Scientist: The target is a winged helix-turn-helix transcriptional regulator from Alphaproteobacteria: MMAAPALSSTEEQAELLRVLGHPMRLAVLKELTGGERAVGDIAERTGLGLSVLSQQLAILRKAALVSSRREAKQVFYTIDADQMKVARAVLDALVPEDGTRGASESTRPAEPPRPDVRLGAAMFAQVSRVTR

The starting binder is a nanobody: EVQLVESGGGLVQPGGSLRLSCAASGFTFSDYAMAWFRQAPGKEREFVAESFSPRYSSYGASVVGRFTMSRDDSKNTVYLQMNSLRAEDTAVYYCAAADLLGLDYKYKYWGQGTLVTVSS

Where does it sit?

Colleague: The binder's CDR2 loop covers target Pro23, Met24, Ala27 and the end of a helix, from Arg45 to Leu48. CDR3 reaches target His22, Met24, Ser51, Val52 and Gln55. Further contacts lie near the target's C-terminus. Numbering is sequential along each chain, not by antibody convention. Structures and binding outcomes here are all computed, never measured.

Scientist: Binder Tyr56 rests against target Ala27 and Thr46, while Leu103 has no stable partner. Should I expect Tyr56→Phe + Leu103→His to leave binding intact, or change it?

Colleague: Change it, for the better, in the prediction, so this becomes the parent sequence. The binder shifts, but Phe56 keeps the same partners and His103 finds none, leaving the gain unexplained.

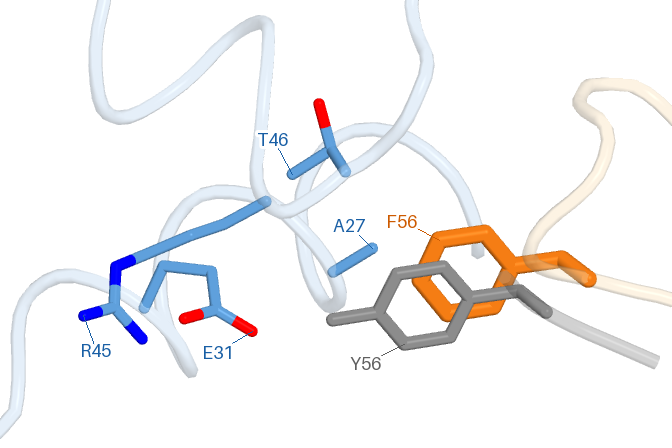
Tyr56→Phe near target Ala27 and Thr46, with the old side chain gray, the new one orange and target residues blue. In every panel, a dashed line is a polar contact in that particular model; the description keeps to bonds found in a majority of the models.

Scientist: Phe52 touches target Pro23, Met24 and Leu48; Arg55 touches target Thr46 and hydrogen-bonds to Arg45's backbone. Is binding lost with Phe52→Met + Arg55→Ser?

Colleague: Yes, predicted binding declines sharply, and no reliable complex emerges. Losing the ring, the hydrogen bond or both could be responsible. The parent sequence stays.

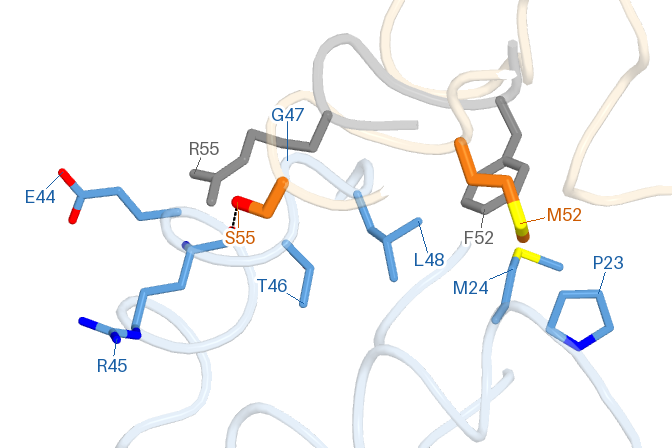
Phe52→Met + Arg55→Ser near target Pro23, Met24 and Arg45.

Scientist: Pro54 meets target Gly47, and Phe56 target Ala27 and Thr46. Does Pro54→Glu + Phe56→Ile help or hurt?

Colleague: It's predicted to help, and both carry forward. Glu54 has no lasting contact, but Ile56 adds target Pro23 and Leu48. As the binder resettles, Phe52 trades target Leu48 for His22, Ser53 gains target Leu48, and Tyr105 leaves target Met24. Isoleucine may fit this nonpolar patch better than a ring, though its effect isn't isolated.

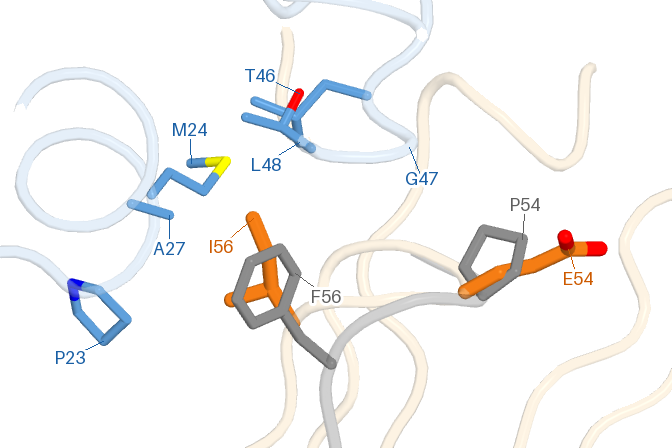
Pro54→Glu + Phe56→Ile near target Pro23, Ala27, Gly47 and Leu48.

Scientist: Leu100 contacts target Met24 and Val52, Tyr105 hydrogen-bonds to target Gln56, and Tyr107 now lacks a steady partner. Would Leu100→Ile + Tyr105→Phe + Tyr107→Val compromise the binder's hold?

Colleague: Yes, the modelled hold weakens, so these are dropped. Ile100 keeps both partners, Phe105 meets target His22, Met24 and Leu119, and Val107 meets target Val117 and Leu119. Backbone hydrogen bonds form with those last two, but perhaps fail to offset the lost Tyr105 hydroxyl or the altered placement.

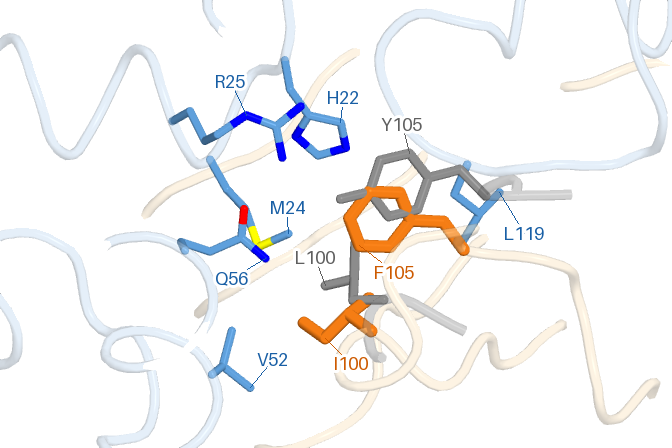
Leu100→Ile + Tyr105→Phe near target Met24, Val52, Gln56 and Leu119.

Scientist: Phe52 lies against target His22, Pro23 and Met24, and Arg55 against target Thr46. Should Phe52→Trp + Arg55→Leu leave binding intact, or change it?

Colleague: Change it, for the worse, by prediction; the parent sequence stands. Trp52 retains those partners and Leu55 adds target Gly47, but Ile56 loses target Pro23. The larger ring may nudge CDR2 out of place.

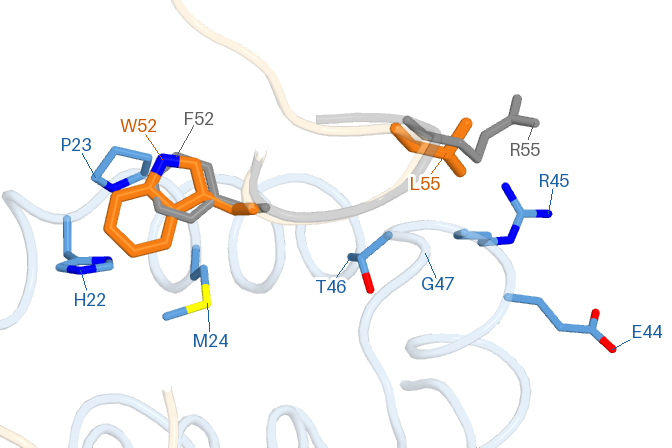
Phe52→Trp + Arg55→Leu near target Pro23 and Thr46, with the old binder overlaid on the new pose.

Scientist: Ser30, in CDR1, only grazes target Gly49 and Val52. Is binding lost with Ser30→Lys?

Colleague: No, predicted binding improves, and Lys30 is kept. The binder moves, and the lysine also brushes target Gly47 and Leu48. Its long, positive side chain may suit the backbone carbonyls exposed where a helix ends, though such faint contacts are thin evidence.

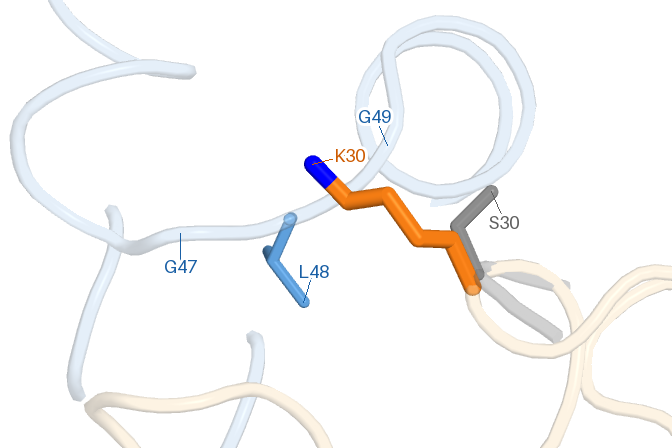
Ser30→Lys beside target Gly47, Leu48 and Gly49.

Scientist: Ser53 hydrogen-bonds to the target's Thr46 backbone and touches its Gly47 and Leu48. Ile56 contacts target Pro23, Ala27, Thr46 and Leu48. Does Ser53→Leu + Ile56→Val help or hurt?

Colleague: It hurts predicted binding badly, so neither stays. No dependable placement is found. Leucine cannot make a side-chain hydrogen bond and valine has less reach; either could matter.

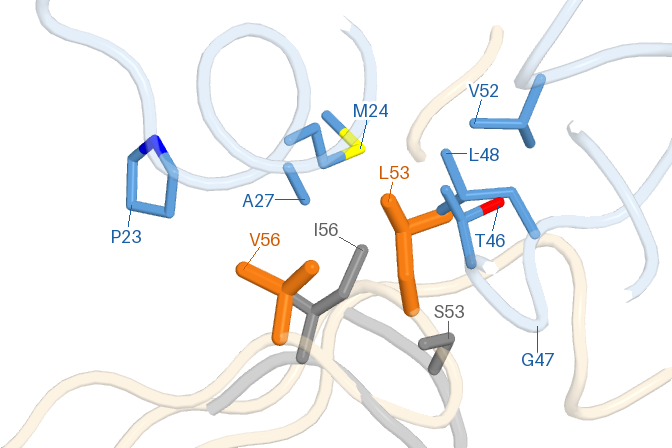
Ser53→Leu + Ile56→Val near target Ala27, Thr46 and Leu48, superimposed on the earlier pose.

Scientist: Leu101 sits on target Ser51 and Val52, with its backbone hydrogen-bonded to target Gln55. Would Leu101→Tyr compromise the hold?

Colleague: Yes, severely in the model, so leucine remains. Tyr101 keeps target Ser51 and the hydrogen bond, but loses target Val52 as the binder shifts. This step isolates one mutation, and suggests that leucine fits against that valine in a way the larger, flat ring cannot.

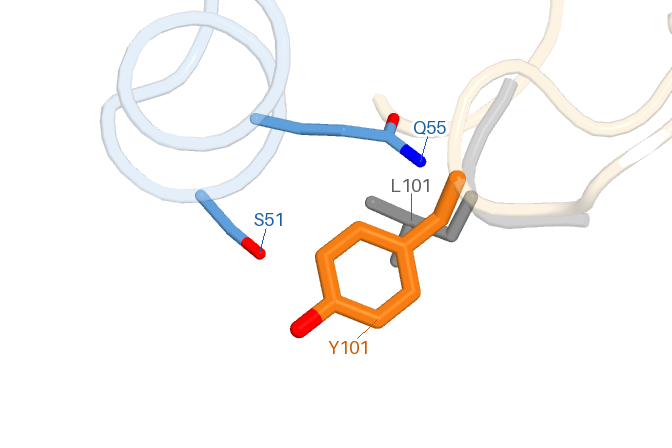
Leu101→Tyr near target Ser51 and Gln55, with the old binder overlaid on the new pose.

Scientist: Leu101 has those same partners, and Gly102 skims target Gln55. Should I expect Leu101→Ile + Gly102→Leu to preserve binding, or change it?

Colleague: Expect a change for the worse; neither is adopted. Ile101 keeps leucine's partners and Leu102 has no stable one, so the contacts say little. Different branching or the loss of glycine's flexibility might disturb the loop.

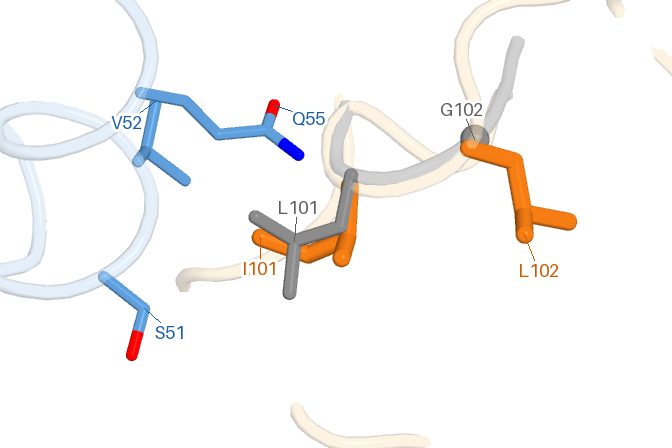
Leu101→Ile + Gly102→Leu near target Val52 and Gln55, with the old binder overlaid on the new pose.

Scientist: Ile56 still spans target Pro23, Ala27, Thr46 and Leu48, and Tyr105 hydrogen-bonds to target Gln56. Is binding lost with Ile56→Phe + Tyr105→Phe?

Colleague: Yes, computed binding falls steeply, with no trustworthy structure, and the parent sequence is unchanged. A ring may crowd isoleucine's niche, consistent with the earlier gain, but the missing tyrosine hydroxyl could also contribute.

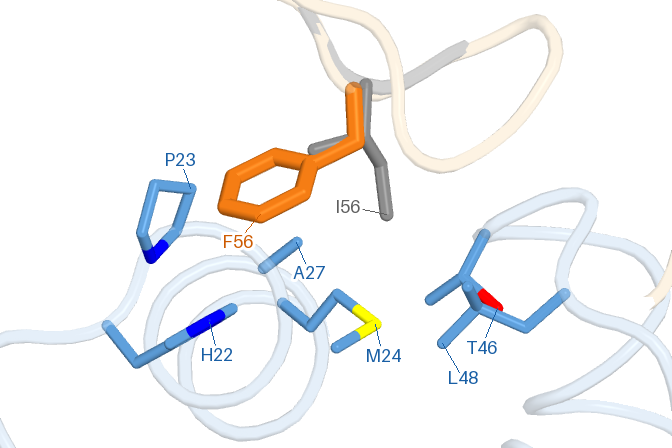
Ile56→Phe near target Pro23, Ala27 and Leu48, superimposed on the earlier pose.

Scientist: Lys30 lightly touches target Gly47 to Gly49 and Val52, while Phe52 covers target His22 to Met24. Does Lys30→Arg + Phe52→Ala help or hurt?

Colleague: It's predicted to hurt greatly, and both are discarded. The binder's position becomes uncertain. Arginine preserves the charge, so removing the ring's broad nonpolar surface is the likelier cause, though unproven.

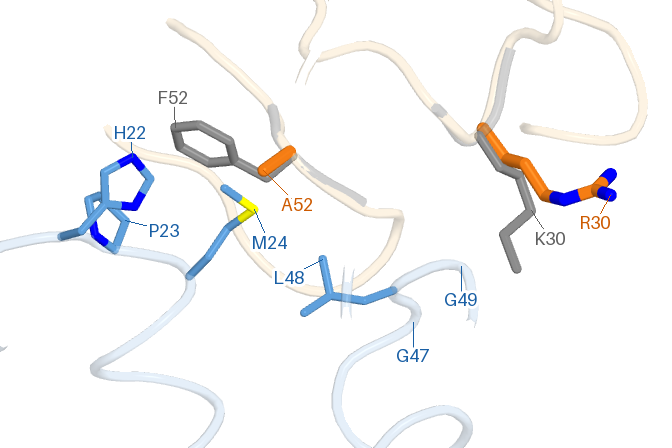
Lys30→Arg + Phe52→Ala near target Pro23, Met24 and Gly49, superimposed on the earlier pose.

Scientist: Arg55 touches target Thr46 and hydrogen-bonds to Arg45's backbone, Ser58 has no regular partner, and Gly102 grazes target Gln55. Would Arg55→Phe + Ser58→Ile + Gly102→Arg compromise the hold?

Colleague: Unlikely; the predicted hold tightens, and all three join the parent sequence. Phe55 lies on target Thr46 and Gly47, Ile58 reaches target Pro23, and Arg102 makes no consistent contact. In the shifted complex, Lys30 hydrogen-bonds to target Gly47's backbone, while Ile56 loses target Thr46 and Tyr105 its bond to target Gln56. The added nonpolar packing and new bond plausibly outweigh the losses, but no single mutation can be credited.

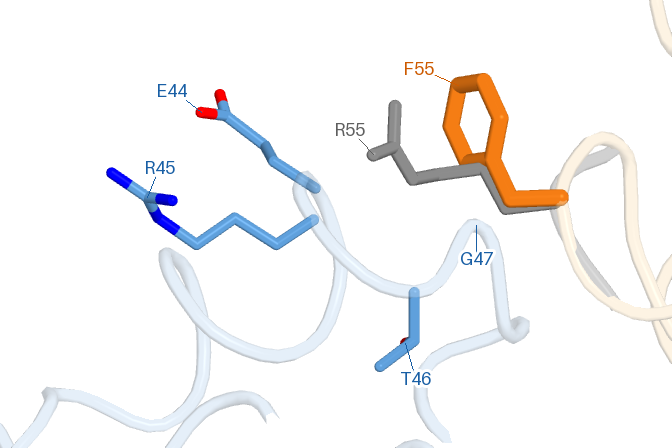
Arg55→Phe near target Arg45, Thr46 and Gly47, with the old binder overlaid on the new pose.

Scientist: Asp31 just brushes target Ser51 and Val52, and Phe55 covers target Thr46 and Gly47. Should Asp31→Phe + Phe55→Trp leave binding intact, or change it?

Colleague: Change it, much for the worse, in the prediction, so neither is retained. Both add bulk that might crowd the interface, but there is no credible structure to confirm that.

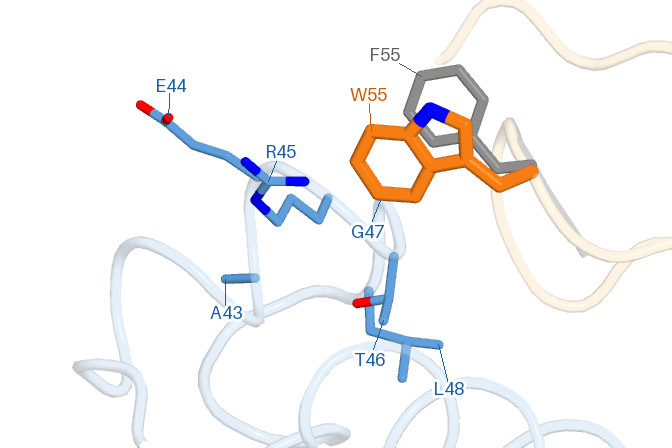
Phe55→Trp near target Thr46 and Gly47, superimposed on the earlier pose.

Scientist: Asp31 has those same faint contacts, and Tyr59 scarcely reaches target Gln126. Is binding lost with Asp31→Trp + Tyr59→Met?

Colleague: Yes, predicted binding drops heavily, and the parent sequence stays. No clear placement emerges, and such marginal contacts don't explain why. Both steps putting an aromatic at binder position 31 fare badly, though each includes another mutation.

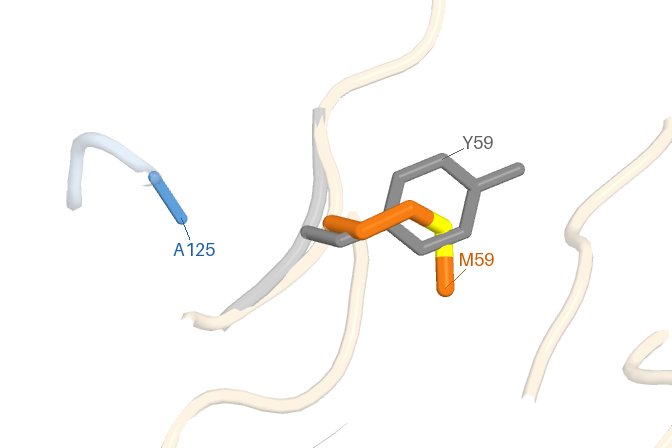
Tyr59→Met near target Ala125, superimposed on the earlier pose.

Scientist: Ser53 hydrogen-bonds to target Thr46, Phe55 meets target Thr46 and Gly47, and Ile56 target Pro23, Ala27 and Leu48. Does Ser53→Thr + Phe55→Tyr + Ile56→Val help or hurt?

Colleague: It hurts modelled binding severely, and none carries forward. Each change is conservative, yet together they leave no convincing complex, suggesting that CDR2 depends on a close fit.

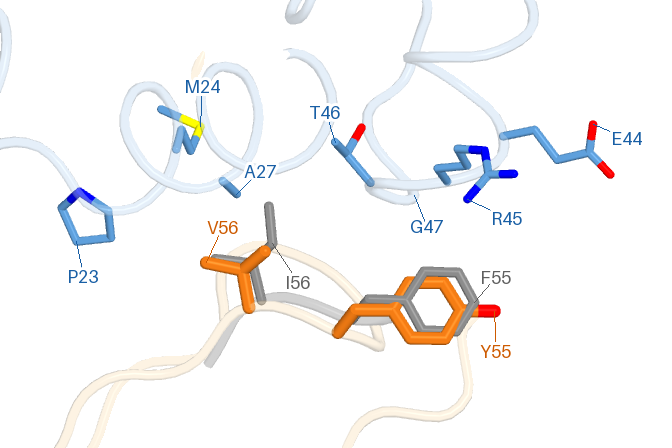
Phe55→Tyr + Ile56→Val near target Pro23, Ala27, Thr46 and Gly47.

Scientist: With Ser53 against target Thr46 to Leu48, and Ile56 in that same niche, would Ser53→Tyr + Ile56→Phe compromise the hold?

Colleague: Yes, the expected hold is far weaker, so both are rejected. The binder cannot be placed reliably. Two rings probably overfill the space, and tyrosine's distant hydroxyl is unlikely to replace serine's.

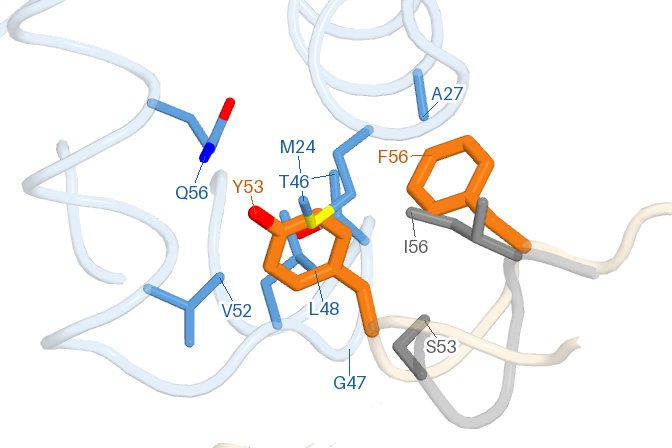
Ser53→Tyr + Ile56→Phe near target Ala27, Thr46 and Leu48, superimposed on the earlier pose.

Scientist: Which design comes out best overall?

Colleague: The one carrying Ser30→Lys + Pro54→Glu + Arg55→Phe + Tyr56→Ile + Ser58→Ile + Gly102→Arg + Leu103→His. Its predicted binding is far better than the starting design's, with a confidently modelled interface: EVQLVESGGGLVQPGGSLRLSCAASGFTFKDYAMAWFRQAPGKEREFVAESFSEFISIYGASVVGRFTMSRDDSKNTVYLQMNSLRAEDTAVYYCAAADLLRHDYKYKYWGQGTLVTVSS

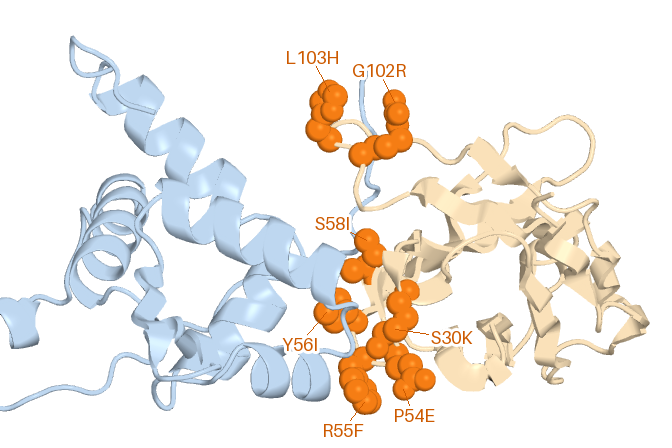
The final complex, target pale blue and binder pale orange, with side chains that differ from the start as orange spheres.

Scientist: What does this target want from a binder?

Colleague: The predictions favor a closely fitted, mostly nonpolar CDR2. That means Phe52's ring on target His22 to Met24, Phe55's on target Thr46 and Gly47, and branched Ile56 and Ile58 around target Pro23. Small Ser53 and long Lys30 supply hydrogen bonds to the target backbone at Thr46 and Gly47. In CDR3, they favor leucines: Leu100 on target Met24 and Val52, and Leu101 on target Ser51 and Val52, with a backbone bond to target Gln55.

The clearest thing to avoid in the binder is tyrosine at 101. With less certainty, because the mutations come in groups, the predictions also disfavor replacing Phe52, Ser53 or Ile56, enlarging Phe55, removing Tyr105's hydroxyl, or putting an aromatic at 31.